# A nanobody against a Sphingomonas DUF982 protein

The target, a DUF982 domain-containing protein from Sphingomonas, possibly shown as a single domain: MYHYLDRTTSSLDLGGRFIVWATRGWVQAVGRRHCPCNALIEGFTRWNAAEALQPFSMAMAILHCEAREPLYFRAPGHSRVSDDEALMLDLFEQAPRRPQAEMREMLGMIVPPESAPALQIAIETAAAAFEAIGLSPSAQQ

The starting binder, a 115-residue nanobody (VHH): EVQLVESGGGLVQTGDSLRLSCAASGSTSSIYIMAWFRQAPGKQRELVARVNMFGSTDYADFAKVRFTISRDTAKQTVYLQMSSLRPEDTAVYYCAVYKSDREYWGQGTQVTVSS

Structure prediction before any mutation:
């Protein structure tokens, strides 16, 4: 029925909960002037997601610095998914399923055209790594 | 700031179809979700359907069979095709956009379905 918007974080599948956790943790680390990779490495390693950490962090850095308008991510532990967190979930779900040209167009609506190629590579690389270990989010169920 | 303008409402008979349109303007980058809600007199506003920027849709149970949401991302326009309309579909239909964890709403368009 409703997949990501207005959902509780506890109702997400494993991949969805992981990506929301990683996104919020990344932003929290930057806001505290800590290294996001250091803040996240233990969790990524525990979930066998270490190969996803660098491309995920690159995607977050590009979004943080280059988004046309700021994205809003909630504090760690918040019980509800924001609309921009739902956007992140769909980006990682859709990247393995969409033609690259369609992904490029969608990302160009989020970041300037000159930033979209690097963002796309980072998202696609992270999404493939998540999918390989069963952490790809699914809007269905 | 996002501004939303609905159109396409009106008075119709049971069994008729209507197509609602809503155009978004202003700060329209990163609009992830566009949605239709409705509010009948004396009732809470309720989701009818929503569509994300990738074209994935969600429908309320009452709308799954008879209504179709679609989106033209280039025009930042969302449509609601309503078929087999019934008197219980009588409501003000609102366009909504979610952006940066804020809700933006149109003024609404009245749909009235007579017996």

The site combines helical and loop residues of the target. The helices supply acidic D83, D84 and D90 and nonpolar L87, M106 and M109. The loops supply the N-terminal stretch around L5, the segment from R68 to R74, and R98. Numbering runs sequentially along each chain and follows no antibody scheme.

All structures and binding outcomes here come from computation, and none has been measured. Each round mutates the working design, the best binder so far, and is compared with it.

## Contacts across the CDRs

Round 1 combines S30->T, Y32->I, D58->L and S100->F. Binder S30 and S100 hydrogen-bond through their backbones to target M109 and D83, respectively. Binder Y32 lies against target A86, L87 and D90 and hydrogen-bonds to D90, while binder D58 rests on target M1 and Y2. The set is computed to be strongly unfavorable. No reliable pose emerges, so we cannot tell which mutation is responsible.

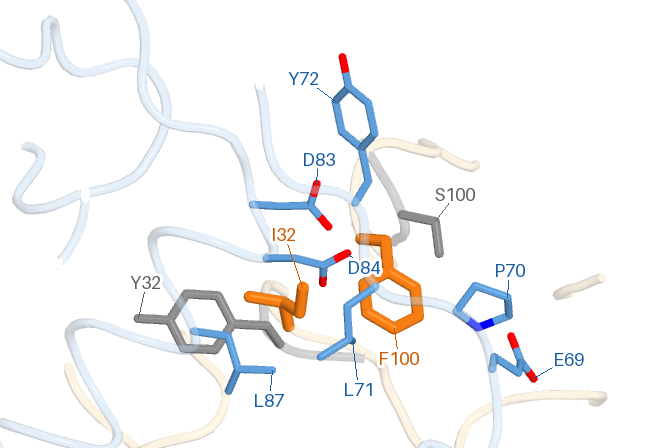
S100->F and Y32->I overlaid on the earlier pose near target Y72, D83 and L87, with old side chains gray, new ones orange and target residues blue. In every panel, a dashed line is a polar contact in that particular model; the description keeps to bonds found in a majority of the models.

Round 2 pairs S27->T with F54->D. Binder S27 only grazes target E69, whereas F54 sits among target D90, L91, Q94, R98, M103 and M106, its backbone hydrogen-bonded to R98. The pair underperforms badly in silico and has no dependable pose. A charge in a partly nonpolar pocket, beside target D90, is a plausible cause, though it is not tested alone.

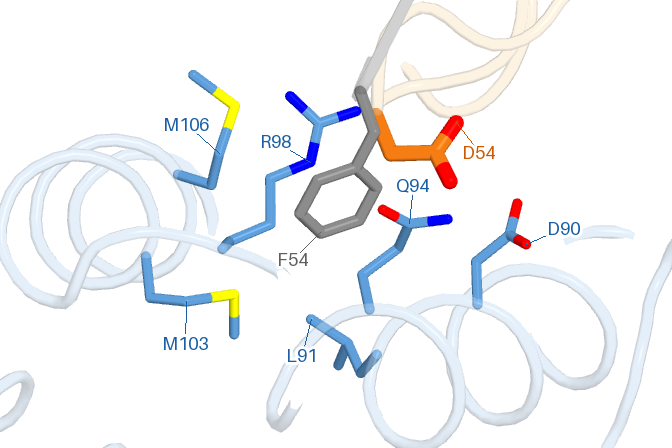
F54->D overlaid on the earlier pose, with target D90, L91, R98 and M106.

Round 3 makes only F54->Y, in that same pocket. This is predicted to impair binding severely, and again the binder cannot be placed with confidence. Tyrosine adds just a hydroxyl, so the pocket may lack either room or a partner for a polar tip.

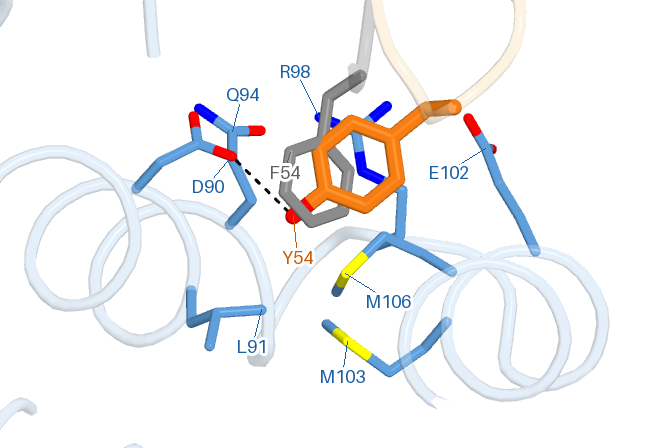
F54->Y among target L91, Q94, M103 and M106.

Round 4 tries S56->N and S100->R. Binder S56 has no stable contact, and S100 has its backbone bond to target D83. Predicted binding is essentially unchanged, and the starting sequence remains the working design. N56 brushes target D90, Q94 and R98, and R100 leans on target Y72, but these contacts bring no evident net gain.

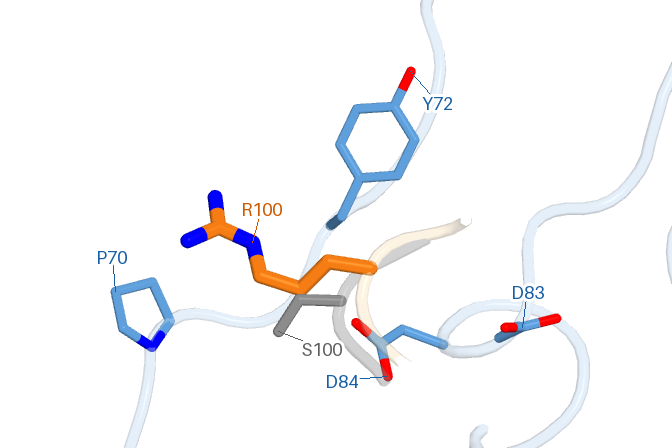
S100->R near target P70, Y72, D83 and D84.

## CDR1, CDR3 and the target's R68 to D83 region

Round 5 introduces S29->W and D101->E. Binder S29 touches target R68 and hydrogen-bonds to E69. Binder D101 lies against target Y72 and S82, forms a salt bridge with R74, and makes a backbone bond to D83 despite their like charges. The pair is computed to be favorable and becomes the working design. W29 spreads over target R68, E69 and M109, while E101 keeps the salt bridge and hydrogen-bonds to the backbone of D83. The broader ring, the longer acid or both could account for the gain.

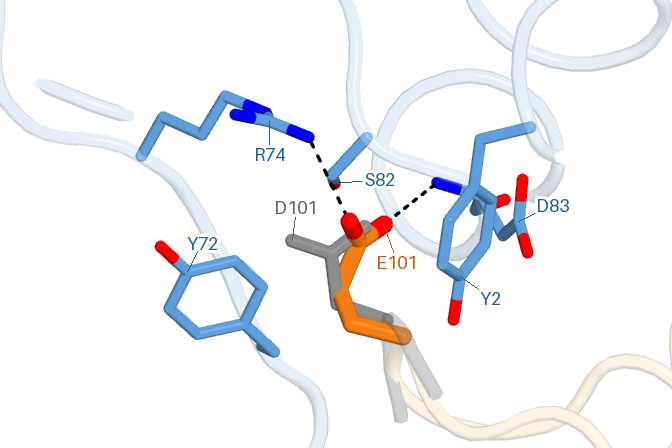
D101->E with target Y72, R74, S82 and D83.

In round 6, F54->D is accompanied by Y98->A. Binder F54 occupies its pocket by target L91 and M106, and binder Y98 rests on target L5. The variant falls far behind in silico, with no trustworthy pose. Both mutations remove an aromatic contact, and their effects cannot be separated.

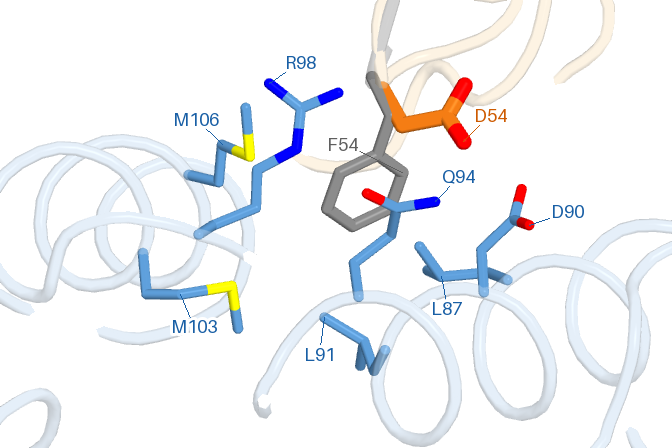
F54->D overlaid on the earlier pose, near target L87, D90, L91 and M106.

Round 7 makes S100->A and E101->I. Binder S100 now just skims target P70, and E101 holds the salt bridge to target R74. A large loss of binding is predicted, and no pose is convincing. Isoleucine cannot pair with arginine, which makes position 101 the likelier cause.

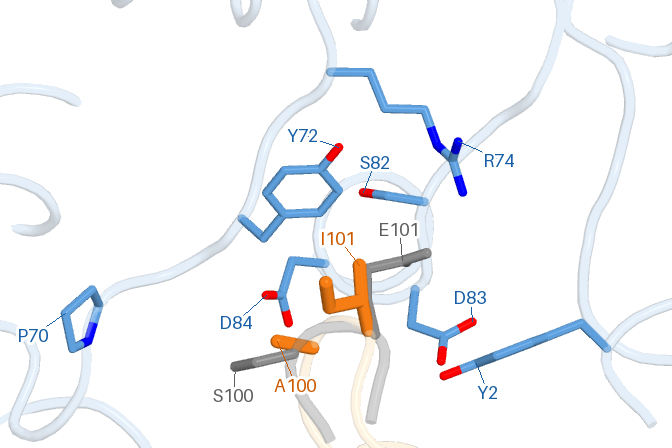
E101->I and S100->A overlaid on the earlier pose, with target P70, Y72, R74 and D83.

Round 8 brings W29->Y, S56->T, E101->Q and E103->Q. Binder W29 covers target R68, E69 and M109, E101 pairs with target R74, and binder S56 and E103 have no lasting contacts. The combination underperforms in silico, and the pose shifts. Y29 touches and hydrogen-bonds to target R68 alone, Q101 retains only target Y72, T56 meets target Y2, and Q103 stays free. The smaller ring and the missing salt bridge are both reasonable explanations.

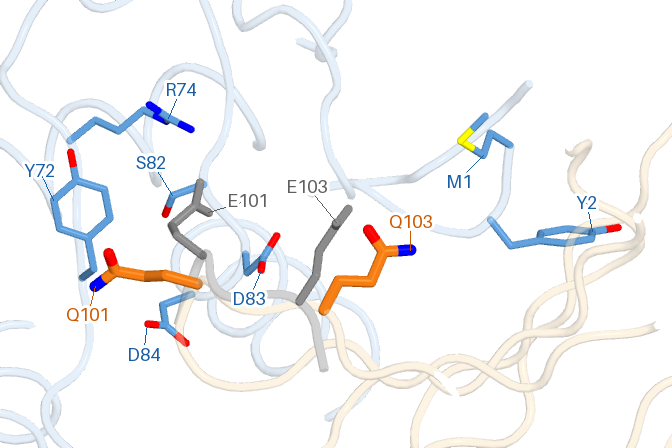
E101->Q and E103->Q, with target Y2, Y72, R74 and D83.

Round 9 combines S30->N, D58->E, Y98->K and K99->R. Binder S30 has its backbone bond to target M109, and D58 has no stable partner at this stage. Binder Y98 rests on target L5, and K99 forms a salt bridge with target E69. Together the mutations are predicted to improve binding, and all are carried into the working design.

N30 keeps the backbone bond, E58 remains free, and R99 lies against target E69 without the salt bridge. Binder K98 now forms one with target D83. Elsewhere, binder R50 pairs with target D6, F54 reaches target L87 and S56 reaches target H3, while binder M53 leaves target M106. Better charge matching may explain the gain, but no single mutation can be credited.

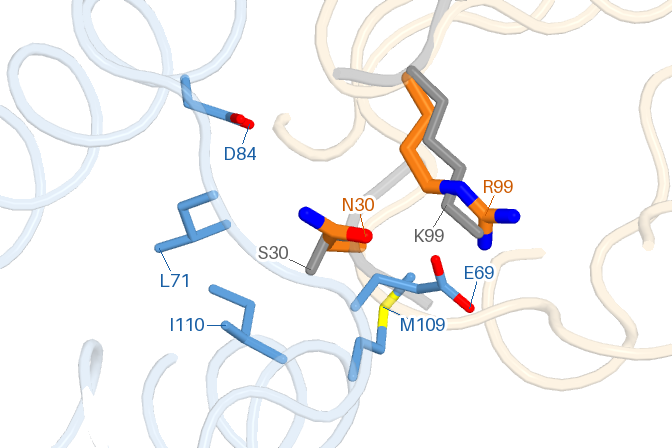
S30->N and K99->R near target E69, D84, M109 and I110.

## The nonpolar surface around target L87 and M109

Round 10 makes W29->L alone. In the working design, binder W29 spans target R68, E69 and M109 through P112. The change is computed to be highly unfavorable. L29 touches only R68, which suggests that this surface needs the breadth of an indole ring as well as nonpolar character.

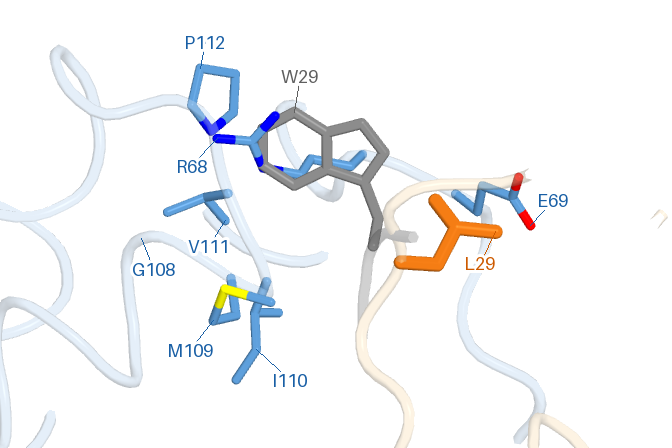
W29->L with target R68, E69 and G108 through P112.

Round 11 tests Y32->K, F54->N, S56->A and R99->Y. Binder Y32 contacts target L5, A86 and L87 and hydrogen-bonds to D90, and F54 fills its pocket. Binder S56 hydrogen-bonds to target H3, and R99 lies on target E69. The variant underperforms by a wide margin in silico and yields no reliable pose. Placing polar side chains at both aromatic positions may be costly, though the other mutations could contribute.

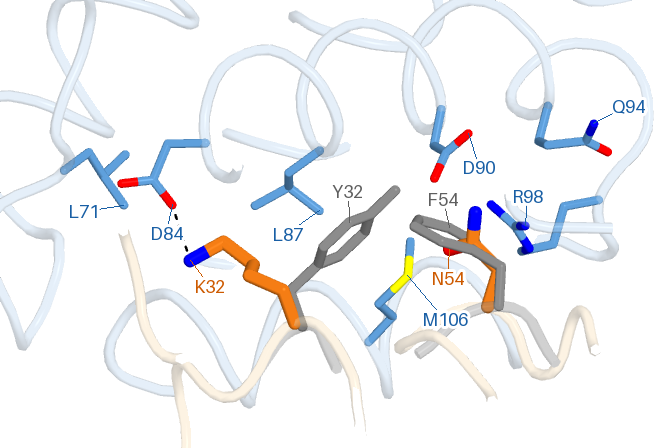
F54->N and Y32->K with target D84, L87, D90 and M106.

Round 12 isolates Y32->L, replacing the ring that lies on target L5, A86 and L87 and bonds to D90. Binding is predicted to be greatly impaired. L32 contacts target D83 and L87, with no bond to D90. Binder M53 regains target M106, but the binder's W29, R50 and F54 lose target I110, D6 and L87, respectively. Tyrosine's ring and hydroxyl probably help seat the neighboring residues too.

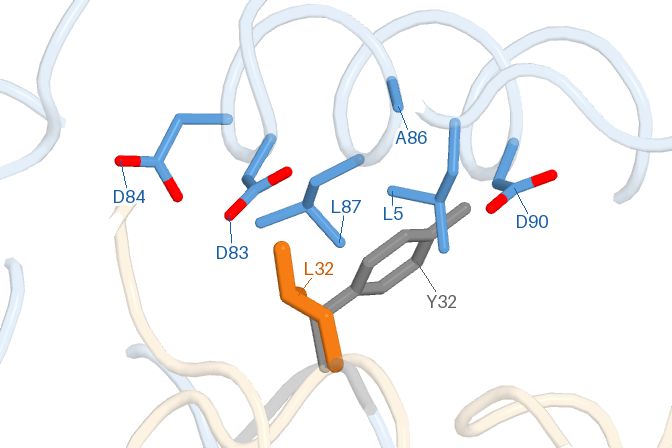
Y32->L with target L5, D83, A86, L87 and D90.

Round 13 makes M53->Y, where the binder's methionine touches target L87 and M109. The computed effect is strongly unfavorable. Y53 keeps both contacts and adds target M106, and binder F54 gains target M103. However, the binder's W29, F54 and S56 lose target I110, L87 and H3, respectively. A rigid ring may displace its neighbors, although the contacts alone do not explain so large a drop.

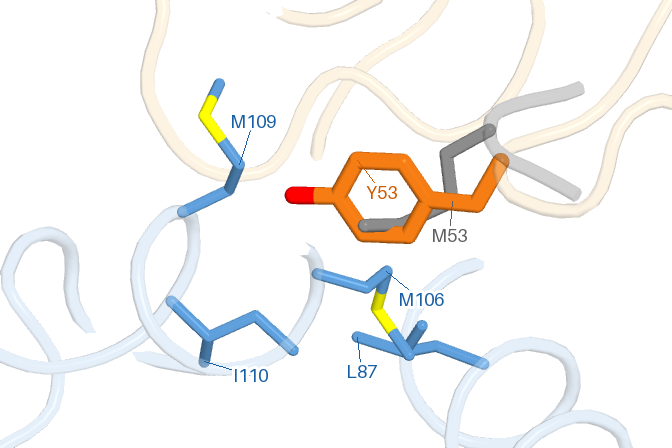
M53->Y against target L87, M106, M109 and I110.

## Around target R74 and D90

Round 14 makes E101->S. Binder E101 pairs with target R74, lies against Y72, S82 and D83, and hydrogen-bonds with D83. In silico, the mutant underperforms severely. S101 has no stable contact, binder W29 loses target M109 and I110, and binder I33 loses target L5. The acid appears to anchor the binder, in keeping with the earlier isoleucine and glutamine variants.

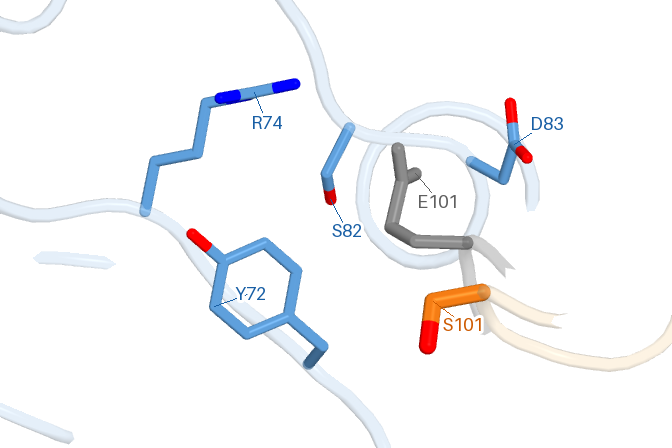
E101->S with target Y72, R74, S82 and D83.

Round 15 makes F54->L. The binder's phenylalanine contacts target L87, D90, L91, Q94, R98 and M106, with its backbone bonded to R98. This mutation is predicted to improve binding and joins the working design. L54 keeps the backbone bond and those contacts apart from L87 and L91, while binder S56 loses target H3. The contacts therefore do not explain the gain. A compact nonpolar side chain may fit more comfortably, which would agree with the poor showing of variants carrying tyrosine, aspartate or asparagine here.

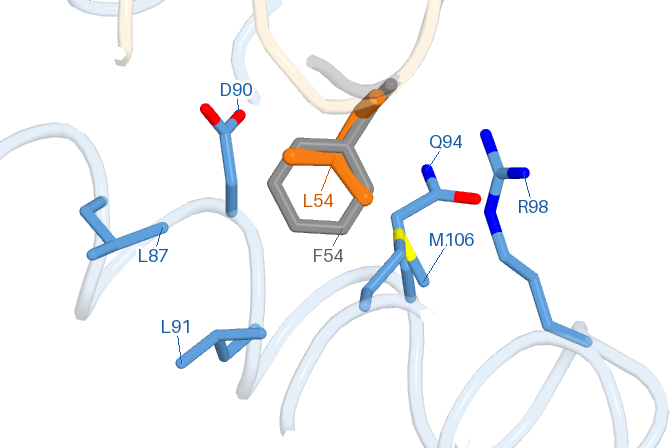
F54->L among target L87, D90, Q94, R98 and M106.

Round 16 pairs Y32->I with G55->A. Binder Y32 has its contacts with target L5, A86, L87 and D90, and G55 has no stable partner. The pair is computed to be very unfavorable. I32 touches target D83, D84 and L87 without bonding to D90, and A55 stays free. Binder N30 trades its bond to target D84 for one to the E69 backbone, and binder M53 and L54 gain target L87 and L91, respectively. Binder W29 loses target I110, and binder K98 loses a salt bridge to target D6. The resemblance to round 12 points to the missing tyrosine, though A55 may contribute.

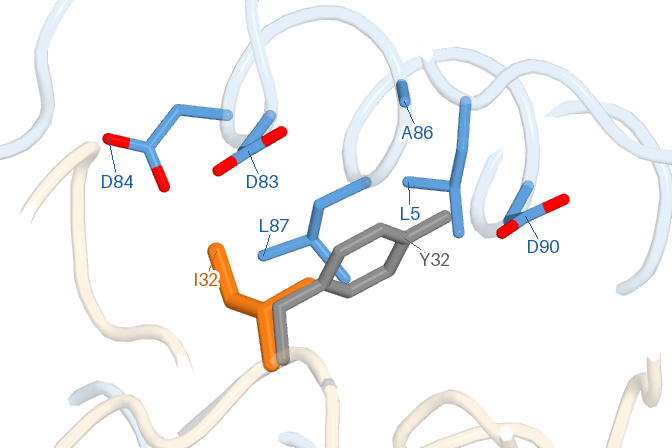
Y32->I with target L5, D83, D84, L87 and D90.

## The whole interface

The best design overall comes from round 15: EVQLVESGGGLVQTGDSLRLSCAASGSTWNIYIMAWFRQAPGKQRELVARVNMLGSTEYADFAKVRFTISRDTAKQTVYLQMSSLRPEDTAVYYCAVKRSEREYWGQGTQVTVSS

It carries S29->W, S30->N, F54->L, D58->E, Y98->K, K99->R and D101->E. It far outperforms the starting design in silico, and its interface is predicted with confidence.

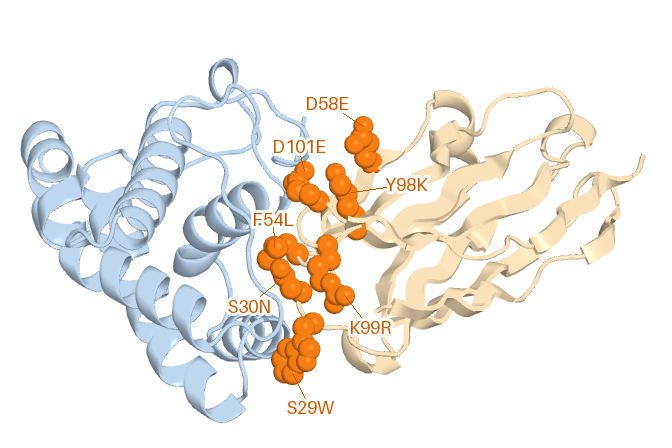
The final complex, with the target pale blue, the binder pale orange and side chains that differ from the start as orange spheres.

The predictions favor a broad tryptophan at binder position 29, covering target R68, E69 and M109 to V111. They favor tyrosine at 32, lying on target L87 and bonding to D90, and an acid at 101 to pair with target R74. At 54 they prefer a nonpolar side chain beside target M106, with leucine ahead of phenylalanine, and at 53 flexible methionine beats tyrosine. Lysine at binder position 98 complements target D6 and D83, although it is tested only alongside other mutations.

The changes to avoid, by these predictions, are a smaller side chain at 29, an aliphatic one at 32, an aromatic ring at 53, a polar or charged group at 54, and any loss of the negative charge at 101.